# Mutations in a minibinder against heptaprenyl diphosphate synthase component II

The target is heptaprenyl diphosphate synthase component II from Staphylococcus.

Target sequence: MSKLNMNNEIKKVEKRIEQAIISKDPTLEAAAKHLFTSGGKRVRPAFAILSGQFGETESEDVYRVAVALELIHMATLVHDDVIDKSDRRRGRLTISKKWDQSTAILTGNFLLALGLEYISYIEDNRVHKVISHSIVDVCKGELFQFQDQFNSNSNYY

Starting binder sequence: MSKEEIAEEILKVATMMSDSGDDEEEEELEEFFEELIEMAENGKEDEEEIAEKLKEFLRKIKESR

The two are predicted to dock like this:
């Protein structure tokens, strides 16, 4: 009875993401849903759920972290595709290709903001420090990719 | 490692991989995750064994960066 069922836990996280996206602006909702429904193995939510098995964190905070990590990951994917000028991801047109570059940038910003909103309910300062550092690292990575595109492609080290 | 330290290290692994778009790193994370889940599902939730695997994985990631 106390055995972890990761598939069920991931489905709970996916349902929370789906609800958060549906309740937002129709254009951003459609773009976010396009990426969300393209699939993904949800490995980052799975690690968050697994860490909850060892910690004293409230169950709801575990789901908040899991949702936030996946939203941040999705934001990274959207922005990477813009920077790399990718036409496809997971067998579908990218948001840039299906809509436009501005929509893609704003969708990534939207997903990141949703992740921050989910984290805002957590009182554990250690979680905030870890997540905040991750967001900073994502932003640094995006800036490096952007600068690299002006130096004739992905030639960086 | 205490339970709190294990939880923190697992979370660090998840967040360290958040800034990666590299398919190879994603695949390594997935393989490591599947191994941990198999241990939990087979009743091998030995904290010491999990801590050892976490240390090895973190060392591997640090060396690849």
């Amino acid at each position: 009875m106390s055995k972890l069922n990761m598939n069920n836990e991931i489905k709970k996280v996916e349902k929370r993401i789906e609800q958060a996206i549906i309740s937002k602006d129709p254009t951003l909702e459609a773009a976010a849903k396009h990426l969300f429904t393209s699939g993904g193995k949800r490995v980052r939510p799975a690690f968050a759920i697994l860490s909850g098995q060892f910690g004293e964190t409230e169950s709801e905070d575990v789901y908040r972290v899991a949702v936030a990590l996946e939203l941040i990951h999705m934001a990274t994917l959207v922005h990477d595709d813009v920077i790399d000028k990718s036409d496809r991801r997971r067998g579908r047109l990218t948001i840039s290709k299906k809509w436009d570059q501005s929509t893609a940038i704003l969708t990534g910003n939207f997903l990141l903001a949703l992740g921050l909103e989910y984290i805002s309910y957590i009182e554990d300062n250690r979680v905030h420090k870890v997540i905040s550092h991750s967001i900073v690292d994502v932003c640094k990575g995006e800036l490096f990719q952007f600068q690299d595109q002006f130096n004739s492609n992905s030639n960086y080290y | 490692m205490s339970k709190e330290e294990i939880a923190e290290e697992i979370l660090k692994v998840a967040t360290m991989m958040s800034d990666s778009g590299d398919d190879e790193e994603e695949e390594e994370l997935e393989e490591f995750f599947e191994e941990l889940i198999e241990m939990a599902e087979n009743g091998k939730e030995d904290e010491e064994e999990i801590a050892e695997k976490l240390k090895e994985f973190l060392r591997k990631i640090k060396e690849s960066r």

All structures and outcomes here are computed rather than measured, with each effect judged from a model of the interface.

1. The first candidate carries E4→N/A7→W in the binder's first helix. E4 forms a salt bridge with target R126, and A7 lies against target S51 and F54. Predicted binding is weaker, so the starting design remains the parent sequence, the one on which the next candidate is built. The mutant cannot be placed reliably on the target. The lost charge or the bulk of tryptophan could be responsible, but the pair does not separate them.

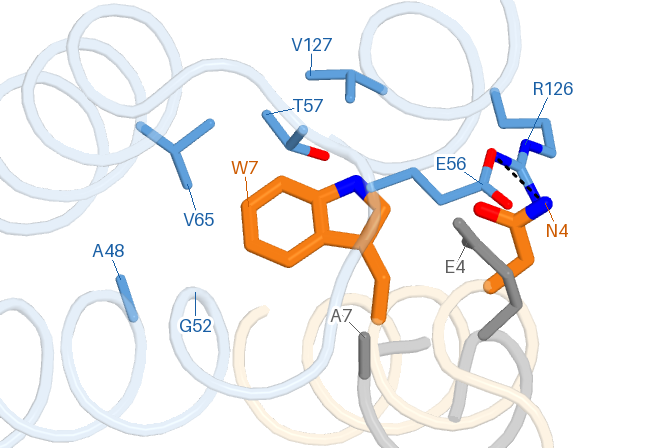
Binder mutations E4→N/A7→W near target A48, G52, V65 and R126, with old side chains in gray, new ones in orange and target residues in blue. In every panel, a dashed line is a polar contact in that particular model; only those that persist from model to model count as bonds in the text.

2. A7→E alone puts an acid in place of the methyl group that meets target S51 and F54. This candidate is a poorer predicted binder and is dropped. Its contacts are uncertain, but glutamate and tryptophan are both much larger than alanine, which suggests that the site has little spare room.

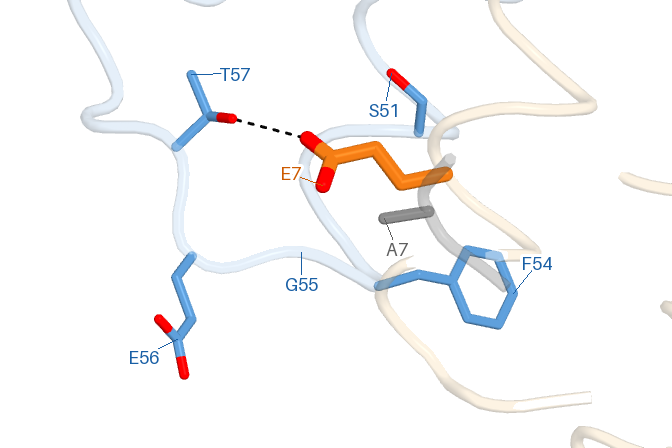
Binder mutation A7→E with target S51, F54, G55 and E56.

3. I10→T/E30→K alters the first and second helices. Binder I10 nestles among target F47, L50, S51 and F54, while E30 touches target V43 and pairs with target K41. The predicted effect is negative, and neither mutation is kept. No dependable arrangement emerges. Threonine offers less hydrophobic surface, and lysine would face another positive charge, so either could contribute.

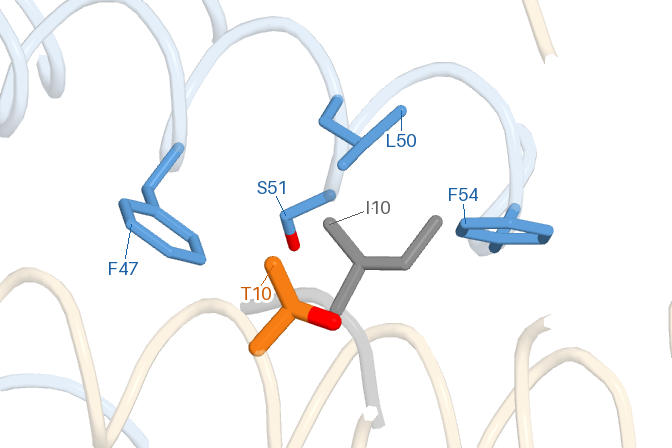
Binder mutation I10→T among target F47, L50, S51 and F54.

4. M17→L changes a first-helix residue whose link to target R44 is a backbone hydrogen bond. Predicted binding is about the same, and the parent sequence keeps methionine. Leucine's contacts are unresolved, though a bond made through the backbone may depend little on which hydrophobic side chain is attached.

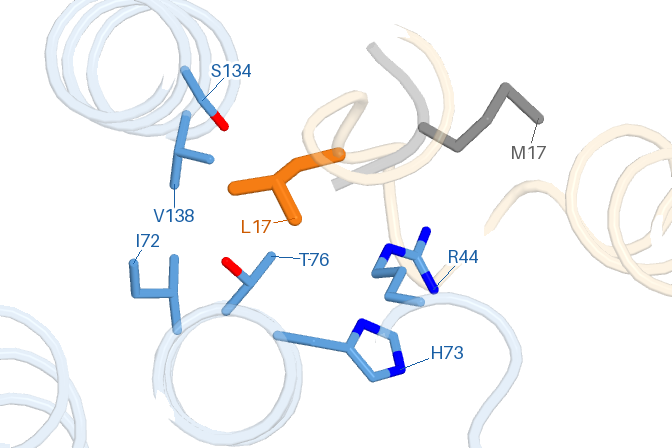
Binder mutation M17→L with target R44, I72, H73 and T76.

5. K3→F replaces a lysine near the start of the binder's first helix that only grazes target F54. The result is weaker predicted binding, so lysine stays. Neighboring aromatic rings can pack well together, but the model gives no trustworthy placement for this candidate, and the faint original contact does not explain the loss.

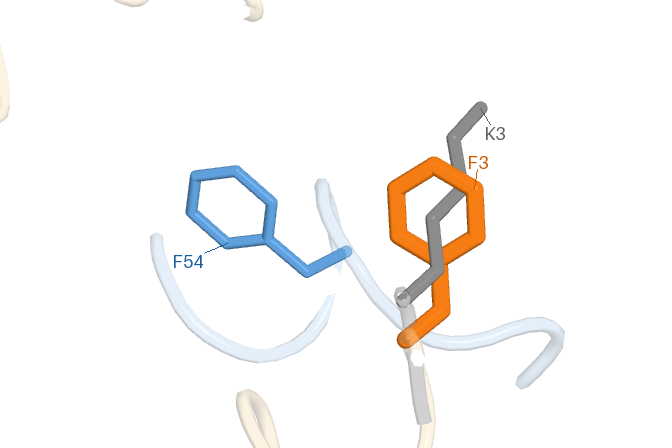
Binder mutation K3→F beside target F54.

6. T15→Y puts a large aromatic ring on the first helix, where threonine touches target V130 and S134 and has a backbone hydrogen bond to the latter. The candidate is a poorer predicted binder and is set aside. Where the ring would settle is unclear; it may be too big for a space that accommodates threonine.

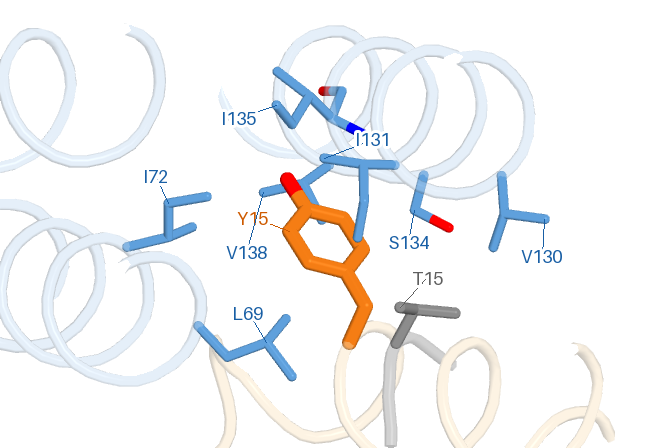
Binder mutation T15→Y with target L69, V130, I131, S134 and I135.

7. T15→H/I50→W changes the same threonine by target V130 and S134, along with a third-helix isoleucine resting against target F54. Predicted binding weakens, and both mutations are discarded. The modelled complex is too uncertain to show new contacts. Both replacements add bulk, so crowding is plausible at either site.

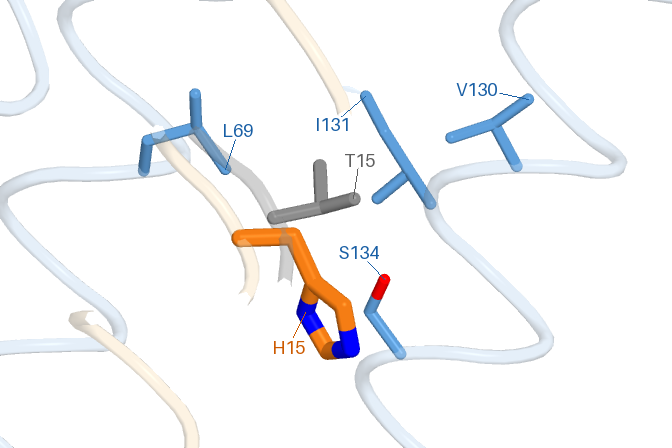
Binder mutation T15→H near target L69, V130, I131 and S134.

8. K12→R/M16→I replaces two first-helix residues that have no consistent contact with the target. The predicted effect is positive, and this candidate becomes the parent sequence. R12 brushes target V130 and S134, and I16 just reaches target V138. Nearby, binder L11 gains contact with target I131, and binder S18 gains a backbone hydrogen bond to target H73. Binder T15 now meets target L69 but loses its backbone hydrogen bond to target S134. Since the new side chains touch so lightly, the benefit may come from the helix seating differently, and neither mutation can take the credit alone.

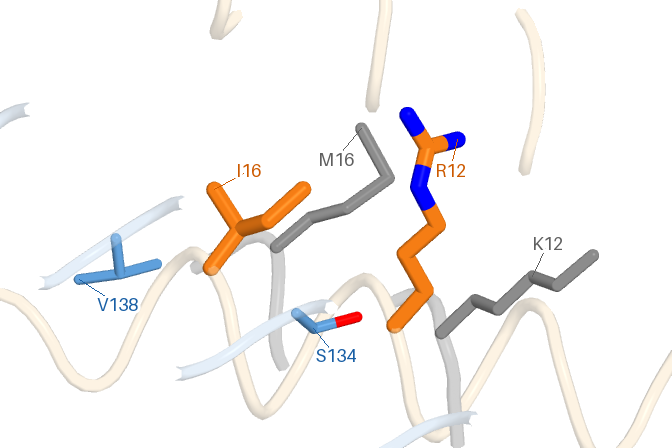
Binder mutations K12→R/M16→I with target S134 and V138.

9. L36→K introduces a charge on the second helix, where leucine lies against target F47 and L50. Predicted binding is weaker than for the new parent sequence, which keeps leucine. The lysine cannot be located with confidence, but these nonpolar target side chains probably offer nothing to repay the cost of taking its charge out of water.

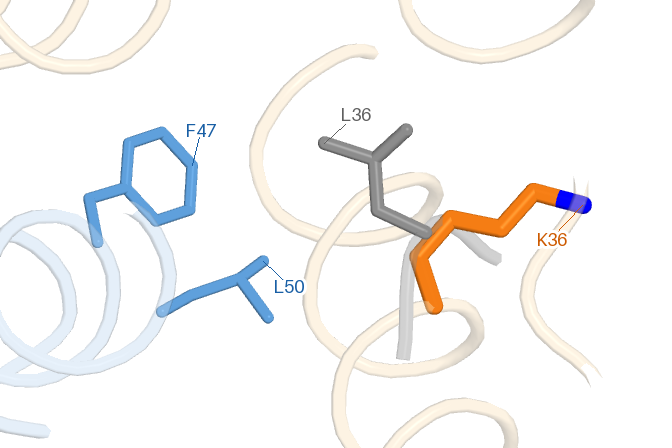
Binder mutation L36→K beside target F47 and L50.

10. S20→Y falls in the loop after the first helix. The serine touches target L77 and has a backbone hydrogen bond to target T76 and another hydrogen bond to target D80. Tyrosine makes a poorer predicted binder and is not retained. Its contacts remain unknown. Although it also has a hydroxyl, that group sits much farther from the backbone and probably cannot reproduce serine's close polar fit.

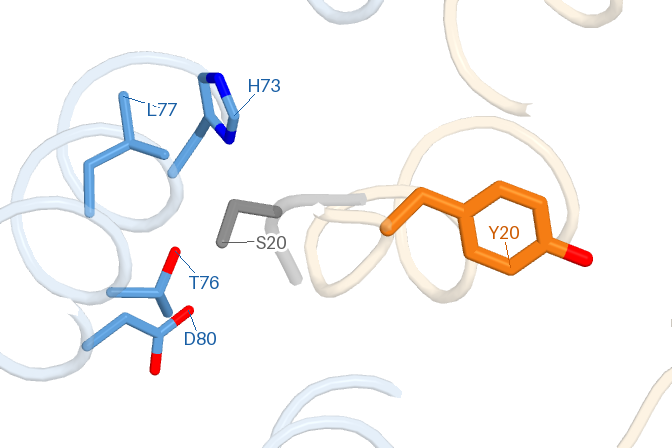
Binder mutation S20→Y with target H73, T76, L77 and D80.

11. T15→L changes the first-helix threonine that now sits among target L69, S134 and I135. The predicted effect is negative, so threonine remains. The model settles on no clear placement. Leucine would seem to suit these largely hydrophobic neighbors, but like tyrosine and histidine it is larger than threonine, suggesting that size and shape limit this position.

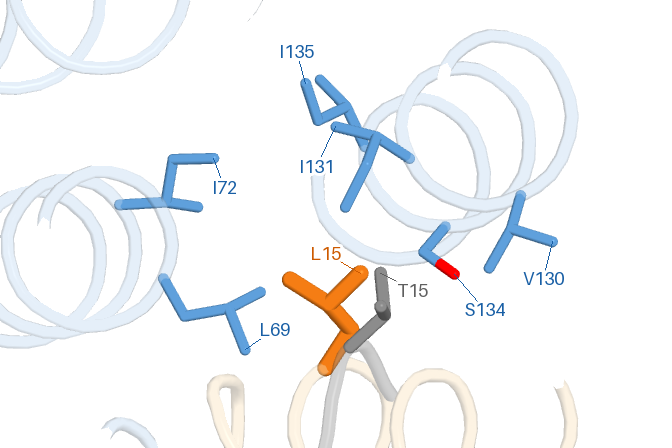
Binder mutation T15→L among target L69, I131, S134 and I135.

12. I16→N/D19→H alters the end of the first helix. Binder I16 lightly touches target V138, while D19 contacts target V138 and E142 and lies close to the negative charges of target D80 and E142. Predicted binding is weaker, and the pair is dropped. No reliable contacts can be read from the model. Asparagine is more polar than isoleucine and a poor helix former, and histidine may be too polar beside the valine, but their effects cannot be told apart.

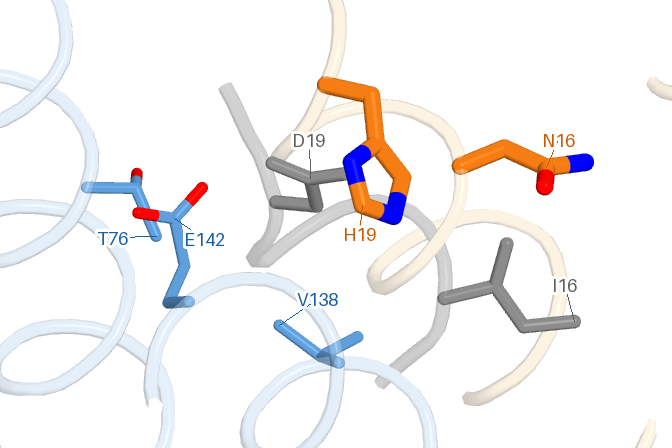
Binder mutations I16→N/D19→H with target T76, V138 and E142.

13. I6→W enlarges a first-helix side chain that leans on target F54. This is a far poorer predicted binder, and isoleucine is kept. The mutant's position on the target is uncertain. Both residues are hydrophobic, so the likelier problem is fitting a broad, rigid indole ring into the space beside the phenylalanine.

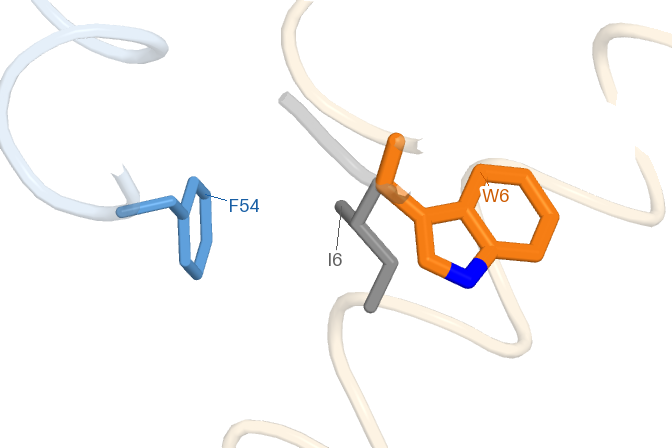
Binder mutation I6→W next to target F54.

14. E26→D/F33→I shortens two second-helix side chains. E26 forms a salt bridge with target R44, and F33 covers target V43, A46, F47 and L50. Predicted binding is much weaker, and neither mutation goes forward. The model yields no convincing complex. Aspartate may fall short of the arginine, and isoleucine may leave part of the hydrophobic patch uncovered; either or both could matter.

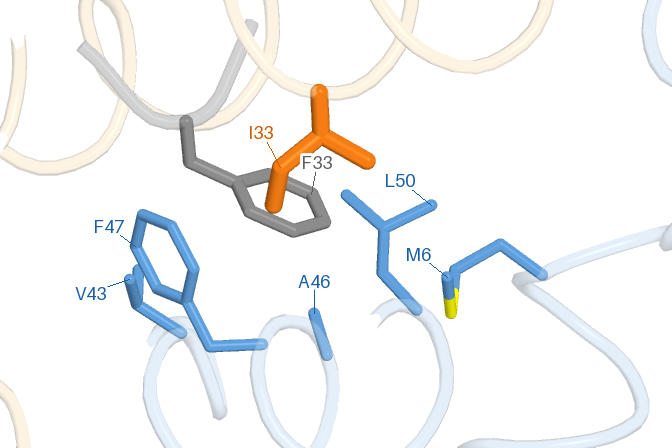
Binder mutation F33→I with target M6, V43, A46, F47 and L50.

15. L29→A trims a second-helix leucine in contact with target V43 and F47. The predicted effect is negative, leaving the parent sequence unchanged. Alanine's contacts are not established, but a methyl group probably cannot fill the space that leucine occupies against these residues.

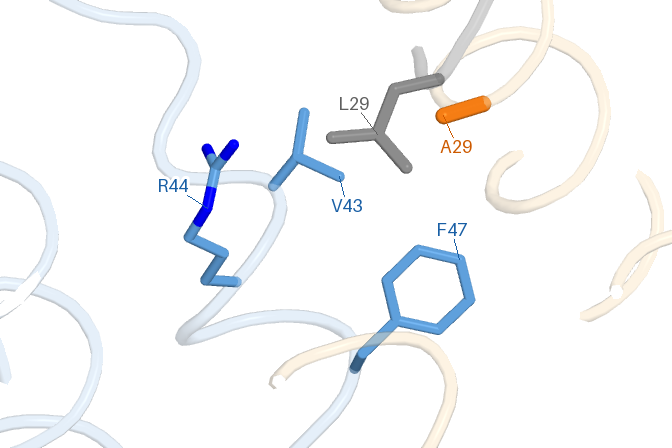
Binder mutation L29→A near target V43, R44 and F47.

16. L36→A makes the same truncation two turns along the helix, at the leucine facing target F47 and L50. Predicted binding is far weaker, so leucine stays again. There is no secure placement to inspect. Together with the lysine result, this suggests a need for nonpolar bulk: lysine's long carbon chain may supply some of it, whereas alanine supplies very little.

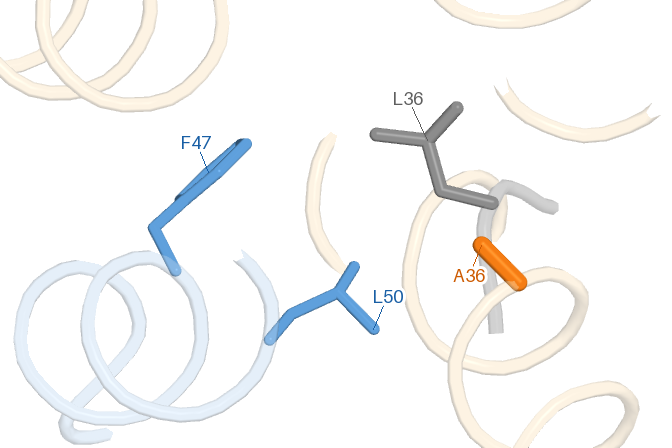
Binder mutation L36→A beside target F47 and L50.

17. D19→F replaces the first-helix aspartate that touches target V138 and E142 and sits near the like charges of target D80 and E142. The candidate is a much better predicted binder and becomes the parent sequence. F19 settles against target I72, I135 and V138. Binder R12 gains a salt bridge with target D137, and binder S18 trades its backbone hydrogen bond to target H73 for a hydrogen bond to the backbone of target L69. The mutation probably both relieves charge repulsion and fills a hydrophobic site. Histidine also removed the acid here, but it is more polar and came paired with I16→N.

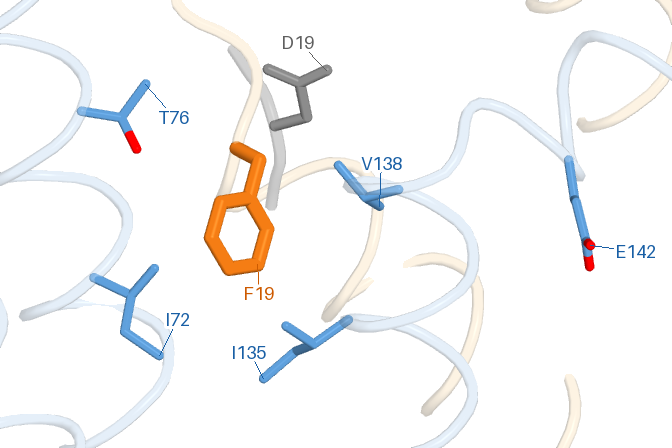
Binder mutation D19→F with target I72, I135, V138 and E142.

18. F32→L exchanges a second-helix aromatic ring that touches target F47 for a smaller aliphatic side chain. Predicted binding is stronger, and the mutation joins the parent sequence. L32 still meets target F47. Farther along, binder E34 gains a salt bridge with target K3, and binder I37 gains contact with that lysine while losing target L50. Leucine may let the helix sit more favorably, since its own contact partner is unchanged.

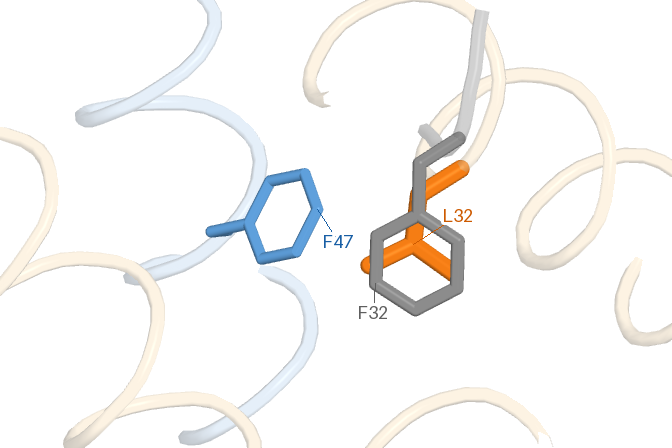
Binder mutation F32→L next to target F47.

19. I10→E places an acid where the first-helix isoleucine contacts target F47, L50, S51 and F54. The predicted effect is negative, and isoleucine is retained. E10 reaches the same residues and adds a hydrogen bond to the backbone of target S51. Binder A14 shifts from target F47 to R44, binder S18 loses contact with target I72, and the salt bridge from binder E34 to target K3 disappears. The added hydrogen bond probably cannot offset the cost of holding a charge among hydrophobic side chains.

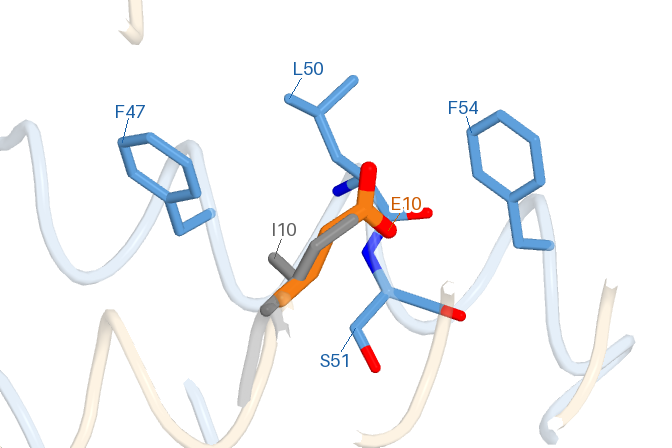
Binder mutation I10→E among target F47, L50, S51 and F54.

The best design overall is candidate 18, which carries K12→R/M16→I/D19→F/F32→L. It is a far better predicted binder than the starting design, and its interface is modelled with confidence.

Final binder sequence: MSKEEIAEEILRVATIMSFSGDDEEEEELEELFEELIEMAENGKEDEEEIAEKLKEFLRKIKESR

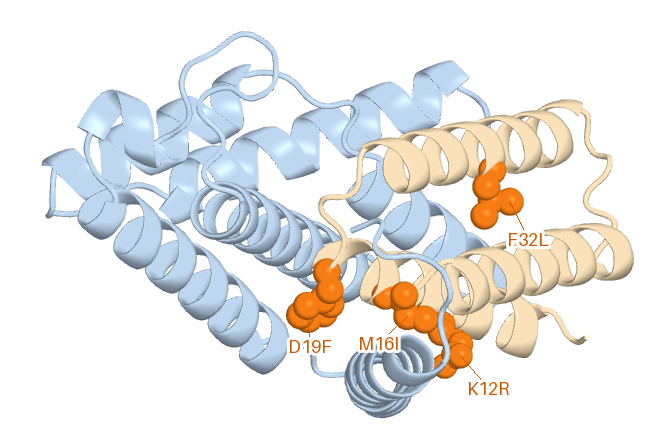
The whole final complex, with the target in pale blue, the binder in pale orange and the side chains that differ from the start as orange spheres.

The predictions favor a binder that covers the target's V43, F47, L50 and F54 with well-fitted hydrophobic side chains. On the binder, that means isoleucine at 6 and 10, a small residue at 7, and leucine at 29, 32 and 36, with F33 spanning much of the patch. Against the target's L69, I72, I135 and V138, they favor a compact threonine at binder position 15 and a hydrophobic ring at 19, the source of the largest predicted gain.

Around these patches, the final model pairs binder E4, E26, E30 and E34 with target R126, R44, K41 and K3, respectively, and binder R12 with target D137, although no candidate tests any of these salt bridges alone. Serine is preferred to tyrosine at binder loop position 20. The changes to avoid, according to the predictions, are charges at binder positions 7, 10 and 36, an acid at 19 near target D80 and E142, extra bulk at 6 or 15, and cutting the leucines at 29 or 36 down to alanine.